The target is a DUF3876 domain-containing protein from Bacteroidales.

Target sequence: MNYTSALIEQLKKDPRFNLLGSWKNCLNDKAIDINIHSAHFYIFLFSDDENVDFMEESELYPLHFDRENSVFYFYRQGIRTELLIQLEDGNVFLQLFADSFGAYKLTKKALSEYTDFSLE

Starting nanobody, numbered sequentially along the chain: QVQLQESGGGLVQPGGSLRLSCAASGSVKKYSEMGWYRQAPGKQREPVAISPGKGFTEYAEPVKGRFTISRDNAQNKVYLQMNSLKPEDTAVYYCWLRDPFEDDDSWGQGTQVTVSS

Predicted complex (target, then binder):
Amino acid sequence: MNYTSALIEQLKKDPRFNLLGSWKNCLNDKAIDINIHSAHFYIFLFSDDENVDFMEESELYPLHFDRENSVFYFYRQGIRTELLIQLEDGNVFLQLFADSFGAYKLTKKALSEYTDFSLE
Amino acid sequence: QVQLQESGGGLVQPGGSLRLSCAASGSVKKYSEMGWYRQAPGKQREPVAISPGKGFTEYAEPVKGRFTISRDNAQNKVYLQMNSLKPEDTAVYYCWLRDPFEDDDSWGQGTQVTVSS
Repeated sequence: MNYTSALIEQLKKDPRFNLLGSWKNCLNDKAIDINIHSAHFYIFLFSDDENVDFMEESELYPLHFDRENSVFYFYRQGIRTELLIQLEDGNVFLQLFADSFGAYKLTKKALSEYTDFSLE
Repeated sequence: QVQLQESGGGLVQPGGSLRLSCAASGSVKKYSEMGWYRQAPGKQREPVAISPGKGFTEYAEPVKGRFTISRDNAQNKVYLQMNSLKPEDTAVYYCWLRDPFEDDDSWGQGTQVTVSS
């Protein structure tokens, strides 16, 4: 197994664990993948448009959780960007606060993948 | 739909090296993760190495420092260089691909690696 059992149980108690998965923008080609790398949570922003330069246009940031205010956030090019999580009609959506490109729908949860990787 | 084809398995002595190759065809996306899993007899399939489209390469602890994953995005290939092989590395090695927007991951048919005298 890639992670110790104790670390896996700790990660599952982390509020960010519930955001693991792939999120697709409801209106455009933008997408988000929230994942664990080396026991840290990351948010990956990218586009599924074949005409976009993937390496130039994709972004990867550490994802944080503010326990006092119960808010998820990251620093997008130095600017604090908060996530708004909403449930609607059995679906989970997220929005990036202060960003105008709308909601992302959770399309695939990635929970099982993280029980099998070792830490660095 | 993506099809994966492994090659490069075989019989090697302890301390030896092998290089596995995997060619992906079909709708391979630039943001897809690719990598290798293995399954030894009587054991669960386990991850070995993962190469994301962007981000950090991940290795299973038993192979760290001995195995190296590399990726050719232009040809949609992923490679696993396996050095300092040990009998416990004996397994069927599977190429793997994850597309964030597909419900199911893609798997190759597997290639046998046997490390024995």

All structures and binding outcomes here are computational predictions, and none has been measured.

## Mutant 1: F56A

F56A, in the binder's CDR2, is predicted to diminish binding. In the parent (the best design so far), F56 rests against target H37 and Y42. Alanine removes the ring, and the mutant cannot be placed reliably on the target, which suggests that this aromatic packing matters.

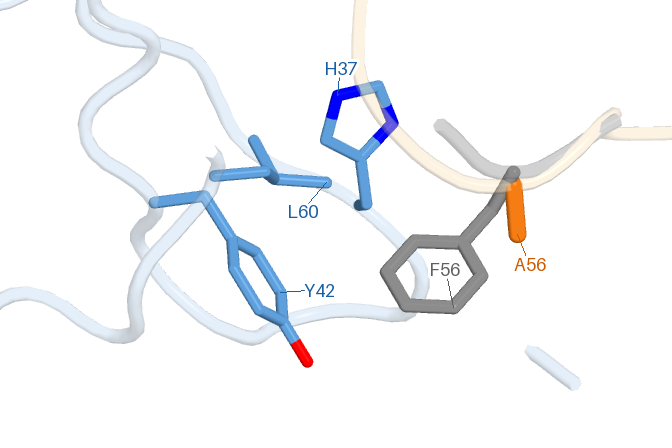
F56A overlaid on the parent's pose near target H37, Y42 and L60, with the old side chain gray, the new one orange and target residues blue. Here and below, any dashes link polar atoms that lie close in one sampled model; the discussion ignores those that don't recur across predictions.

## Mutant 2: Y31R + E102I

The predicted effect of Y31R + E102I is negative. Binder Y31, in CDR1, lies against target F46, D48 and F54, while the backbone of CDR3's E102 hydrogen-bonds to target K108. No dependable pose emerges for the mutant. Arginine may suit that largely aromatic patch poorly, but either change could be responsible.

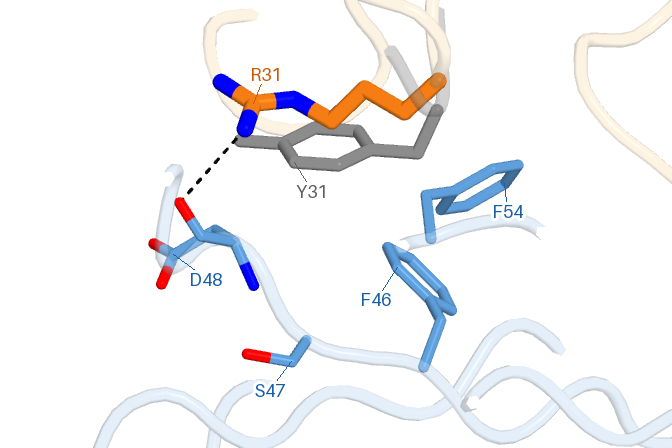
Y31R beside target F46, D48 and F54.

## Mutant 3: D105T

D105T is inferior by the score. Binder D105, in CDR3, sits near target E113, so removing its negative charge might seem helpful. Yet the mutant's placement becomes uncertain, and the contacts do not explain why.

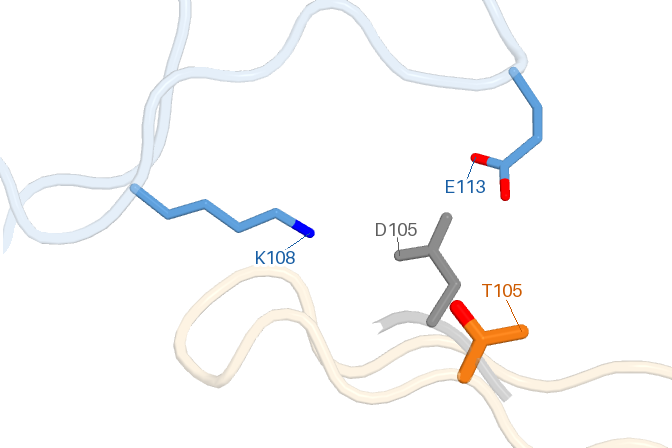
D105T near target K108 and E113.

## Mutant 4: E58W

With E58W, the modelled interface deteriorates. This CDR2 glutamate hydrogen-bonds to target H37 and the backbone of S38, and leans on H37 and F117. Bulky tryptophan cannot accept hydrogen bonds as a carboxylate does, which may be why no convincing complex forms.

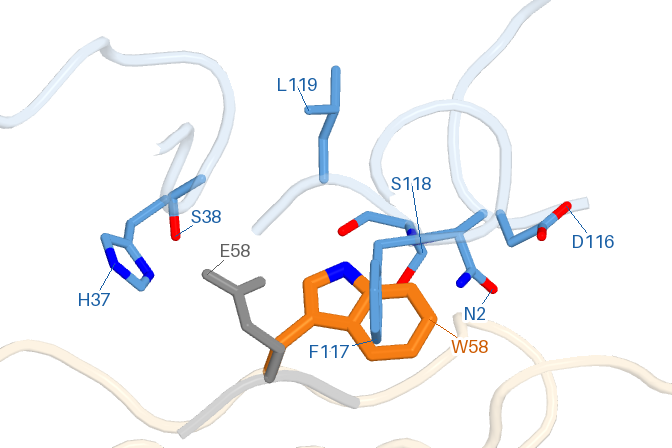
E58W overlaid on the parent's pose, near target H37, S38 and F117.

## Mutant 5: Y31I + F56L

Y31I + F56L is expected to be a weaker binder. Aliphatic side chains replace the rings that meet target F46 and F54 on one side and H37 and Y42 on the other. The pose is unresolved, and the cost cannot be divided between the changes.

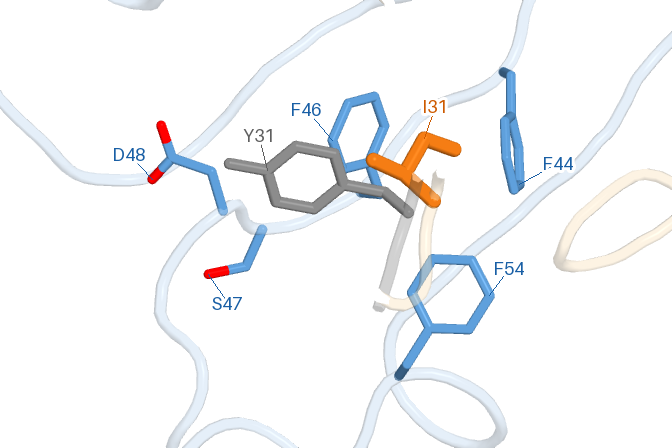
Y31I with target F44, F46, D48 and F54.

## Mutant 6: I50N + D105N

The predicted effect of I50N + D105N is neutral, so the parent stays. In CDR2, N50 touches target F117 as isoleucine does. Binder N105 sheds the like-charge pairing with target E113 and only grazes it, while binder E33 loses its hydrogen bond to target N35. Gain and loss may cancel.

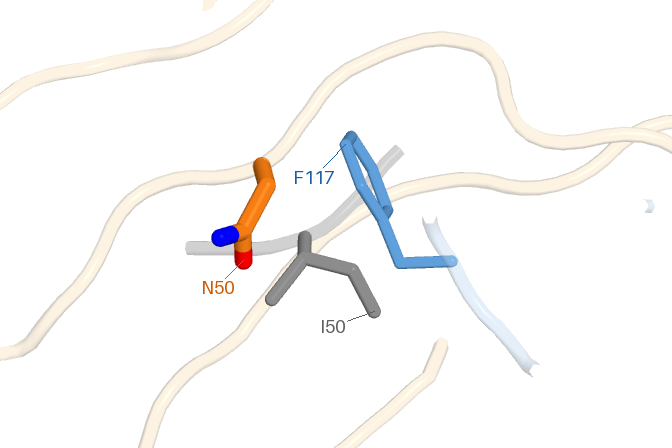
I50N next to target F117.

## Mutant 7: Y31W + F56V

Y31W + F56V is predicted to diminish binding. The ring facing target F46, D48 and F54 grows, the ring against target H37 and Y42 disappears, and no trustworthy pose results. Given F56A, losing the phenylalanine is a plausible cause, though tryptophan may contribute.

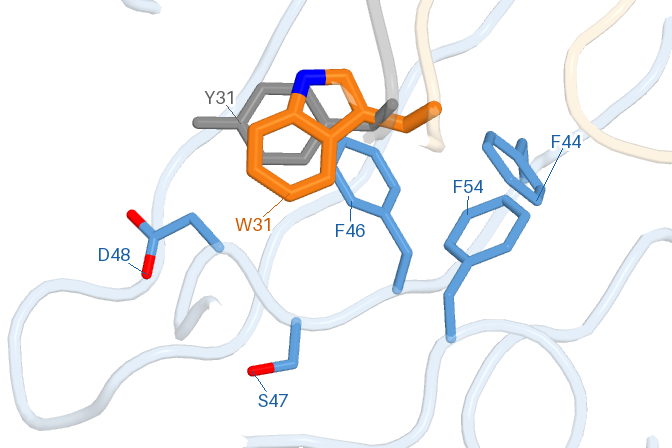
Y31W among target F44, F46, D48 and F54.

## Mutant 8: R98K + D99N

R98K + D99N is about level with the parent by the score and is not kept. In CDR3, R98 forms salt bridges with target D33 and E113; lysine retains only the latter. Binder position 99 hardly reaches target K108 either way. Binder Y31 gains a hydrogen bond to target D48, while binder E33 loses both its bond to target N35 and its proximity to the like-charged D33. These exchanges appear to balance.

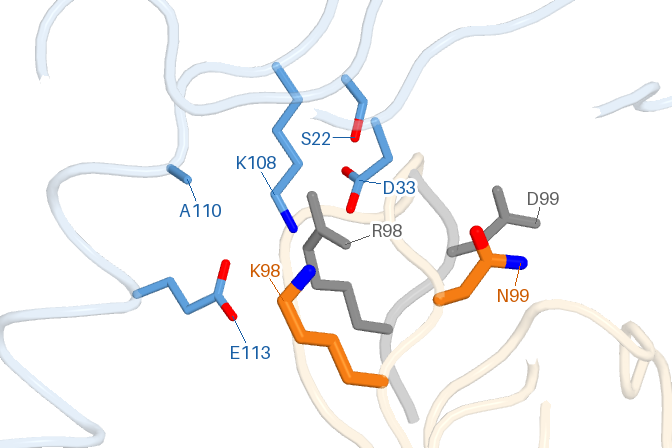
R98K + D99N near target D33, K108 and E113.

## Mutant 9: I50R + D103A

The modelled interface improves with I50R + D103A, which becomes the parent. Binder R50 preserves the packing against target F117 and adds a hydrogen bond to the backbone of target I36: arginine offers both a hydrocarbon stem and a polar tip. Binder W96 now meets target E113, and binder R98 bonds to target Y114. CDR3 position 103 only brushes target K108 before and after, so I50R is the likelier contributor, although it is not tested alone.

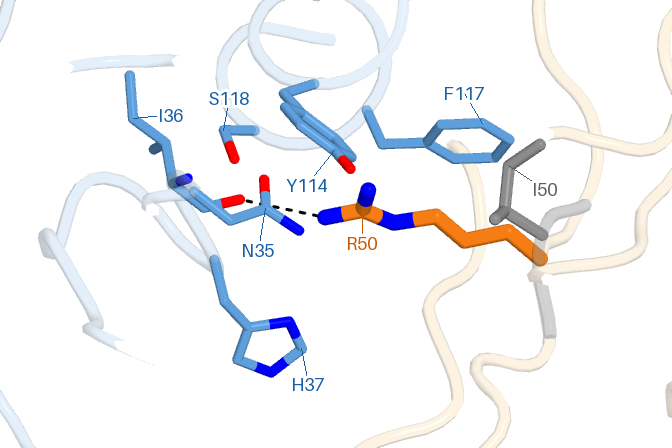
I50R with target N35, I36 and F117.

## Mutant 10: Y31F + R98S

The predicted effect of Y31F + R98S is strongly negative, and the binder has no reliable placement. Y31F removes only a hydroxyl beside target F46, D48 and F54. Serine, however, is too short and uncharged to reproduce R98's salt bridges to target D33 and E113, and its hydrogen bonds to S22 and Y114 are also at risk. That is probably the larger loss.

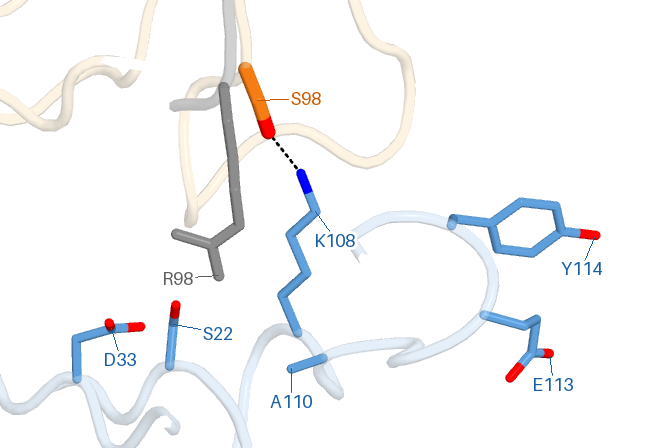
R98S amid target S22, D33, E113 and Y114.

## Mutant 11: K54N + P100S

K54N + P100S is far inferior by the score. In CDR2, K54 stretches across target F44, F54, M55 and S58, hydrogen-bonding to the last two. In CDR3, the backbone of P100 bonds to target S22. Shortening the lysine or loosening the loop by removing proline could each explain the poorly defined complex.

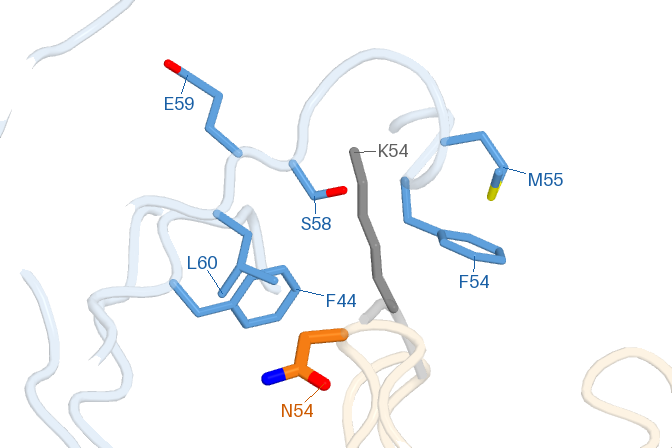
K54N near target F44, F54, M55 and S58.

## Mutant 12: R50V + R98V

R50V + R98V is expected to be a much weaker binder. Valine's short, nonpolar side chain can supply neither R50's hydrogen bond to target I36 nor R98's polar links to target S22, D33, E113 and Y114. Those losses together plausibly account for the lack of a credible pose.

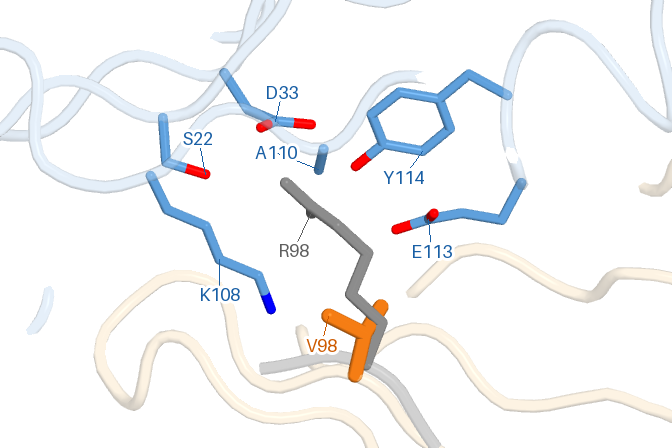
R98V overlaid on the parent's pose, near target S22, D33, E113 and Y114.

## Mutant 13: F101L

F101L is predicted to boost binding and is carried forward. The CDR3 phenylalanine contacts target K24, A31 and F46; leucine keeps A31 and F46 and trades K24 for D48. Binder Y31 gains packing with target F44, binder A60 with target M1, and binder E58 adds a hydrogen bond to target S38. Binder K54 and W96 lose packing with target M55 and E113, respectively. A smaller hydrophobe may let the whole interface settle more comfortably.

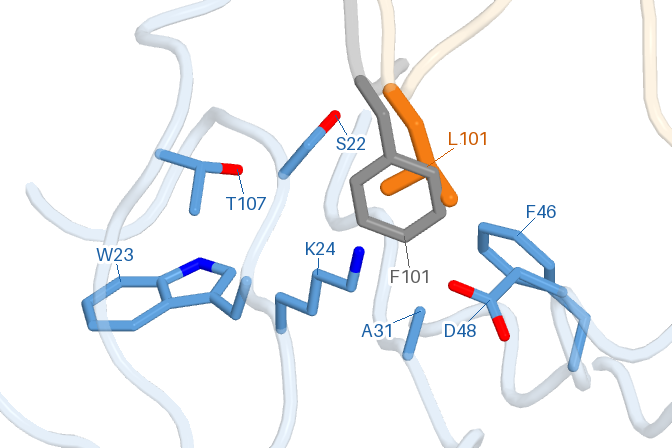
F101L beside target K24, A31, F46 and D48.

## Mutant 14: K30R + Y31I

With K30R + Y31I, the modelled interface improves greatly, giving a new parent. The pose shifts. Binder R30 stays against target F54, but I31 leaves tyrosine's partners (target F44, F46, D48 and F54) to pack against target M55 and form a backbone-to-backbone hydrogen bond with it. Binder K29 now reaches target N51 and V52, bonding to the N51 backbone, while binder K54 gives up some contact with target F54 and S58.

The gain seems to come from CDR1 reseating along this stretch of target backbone. Neither change is isolated, and Y31I also appears in the unfavorable mutant 5, so its companion change or parent probably matters.

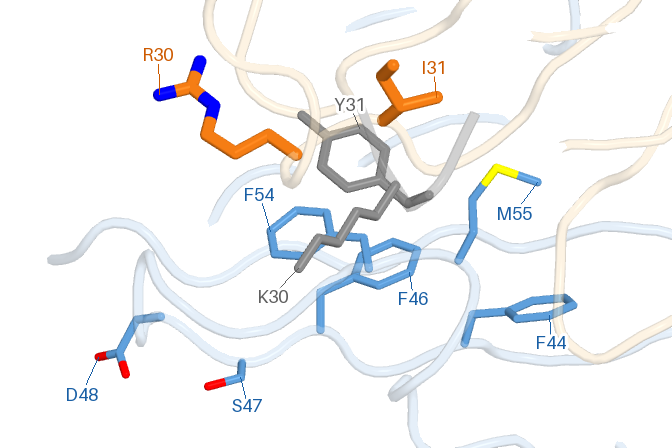
K30R + Y31I with target F46, F54 and M55.

## Mutant 15: R98G

R98G is predicted to diminish binding sharply. In this parent, binder R98 no longer makes salt bridges, but it lies along target K108 and hydrogen-bonds to target S22 and the K109 backbone. Glycine removes the side chain and leaves the pose undetermined. This single change shows the position's importance directly, though added loop flexibility may share the blame with lost contacts.

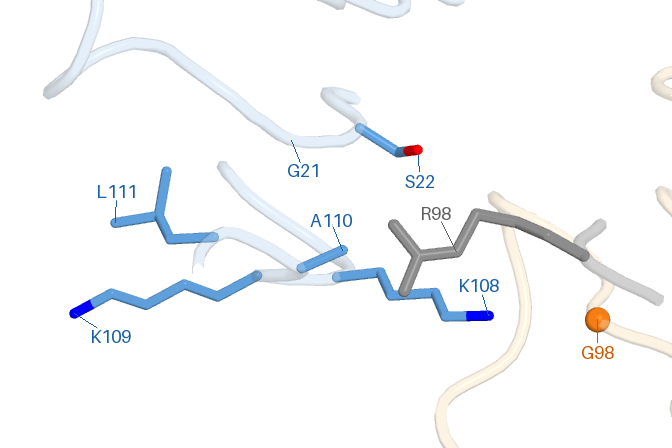
R98G near target S22, K108 and K109.

## Mutant 16: M34W + F56P

By the score, M34W + F56P is far inferior. Binder position 34, in CDR1, touches target M55 with either side chain. Binder F56 nestles among target H37, Y42, F44 and L60, whereas proline only skims H37. Binder K29 also loses its hold on target N51 and V52, although binder K54 regains packing with target S58. The missing ring is a likely cause, consistent with F56A, but the larger W34 may also disturb CDR1.

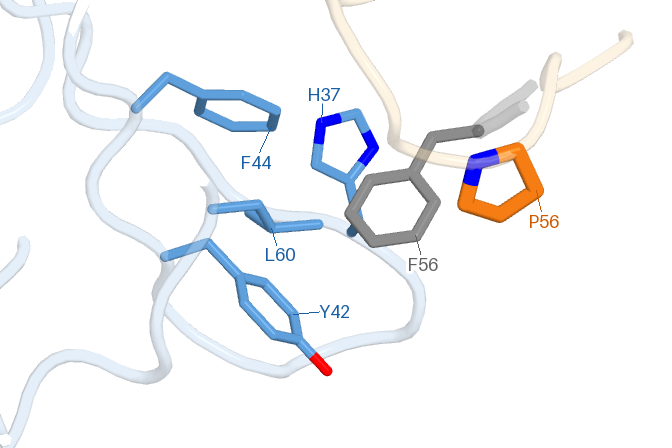
F56P facing target H37, Y42, F44 and L60.

## The resulting design

The best design is mutant 14, which carries K30R + Y31I + I50R + F101L + D103A and is expected to be a much stronger binder than the starting nanobody.

Final sequence: QVQLQESGGGLVQPGGSLRLSCAASGSVKRISEMGWYRQAPGKQREPVARSPGKGFTEYAEPVKGRFTISRDNAQNKVYLQMNSLKPEDTAVYYCWLRDPLEADDSWGQGTQVTVSS

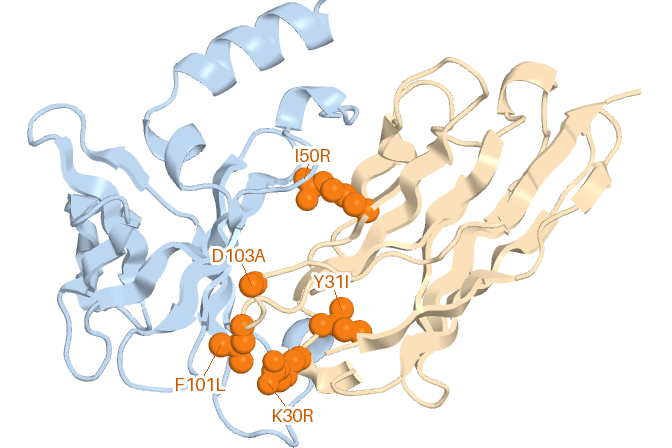
The whole final complex, with the target pale blue, the binder pale orange and side chains that differ from the start as orange spheres.

The predictions favor an aromatic ring at binder position 56, against target H37, Y42, F44 and L60, and a long, positive side chain at 98, where arginine serves and lysine appears tolerated in the starting design. In CDR2 they also favor glutamate at 58 for hydrogen bonds to target H37 and S38, and probably arginine at 50 to combine packing on target F117 with a bond to the I36 backbone. Leucine is preferred to phenylalanine at 101. In CDR1, R30 and I31 are favored as a pair, with the loop running along target N51 to M55.

The predictions argue against removing the ring at 56, shortening 98 to a small neutral residue, placing tryptophan at 58, or replacing K54 and P100 together. Removing a like-charge pairing, as at binder 105, brings no predicted gain in these mutants.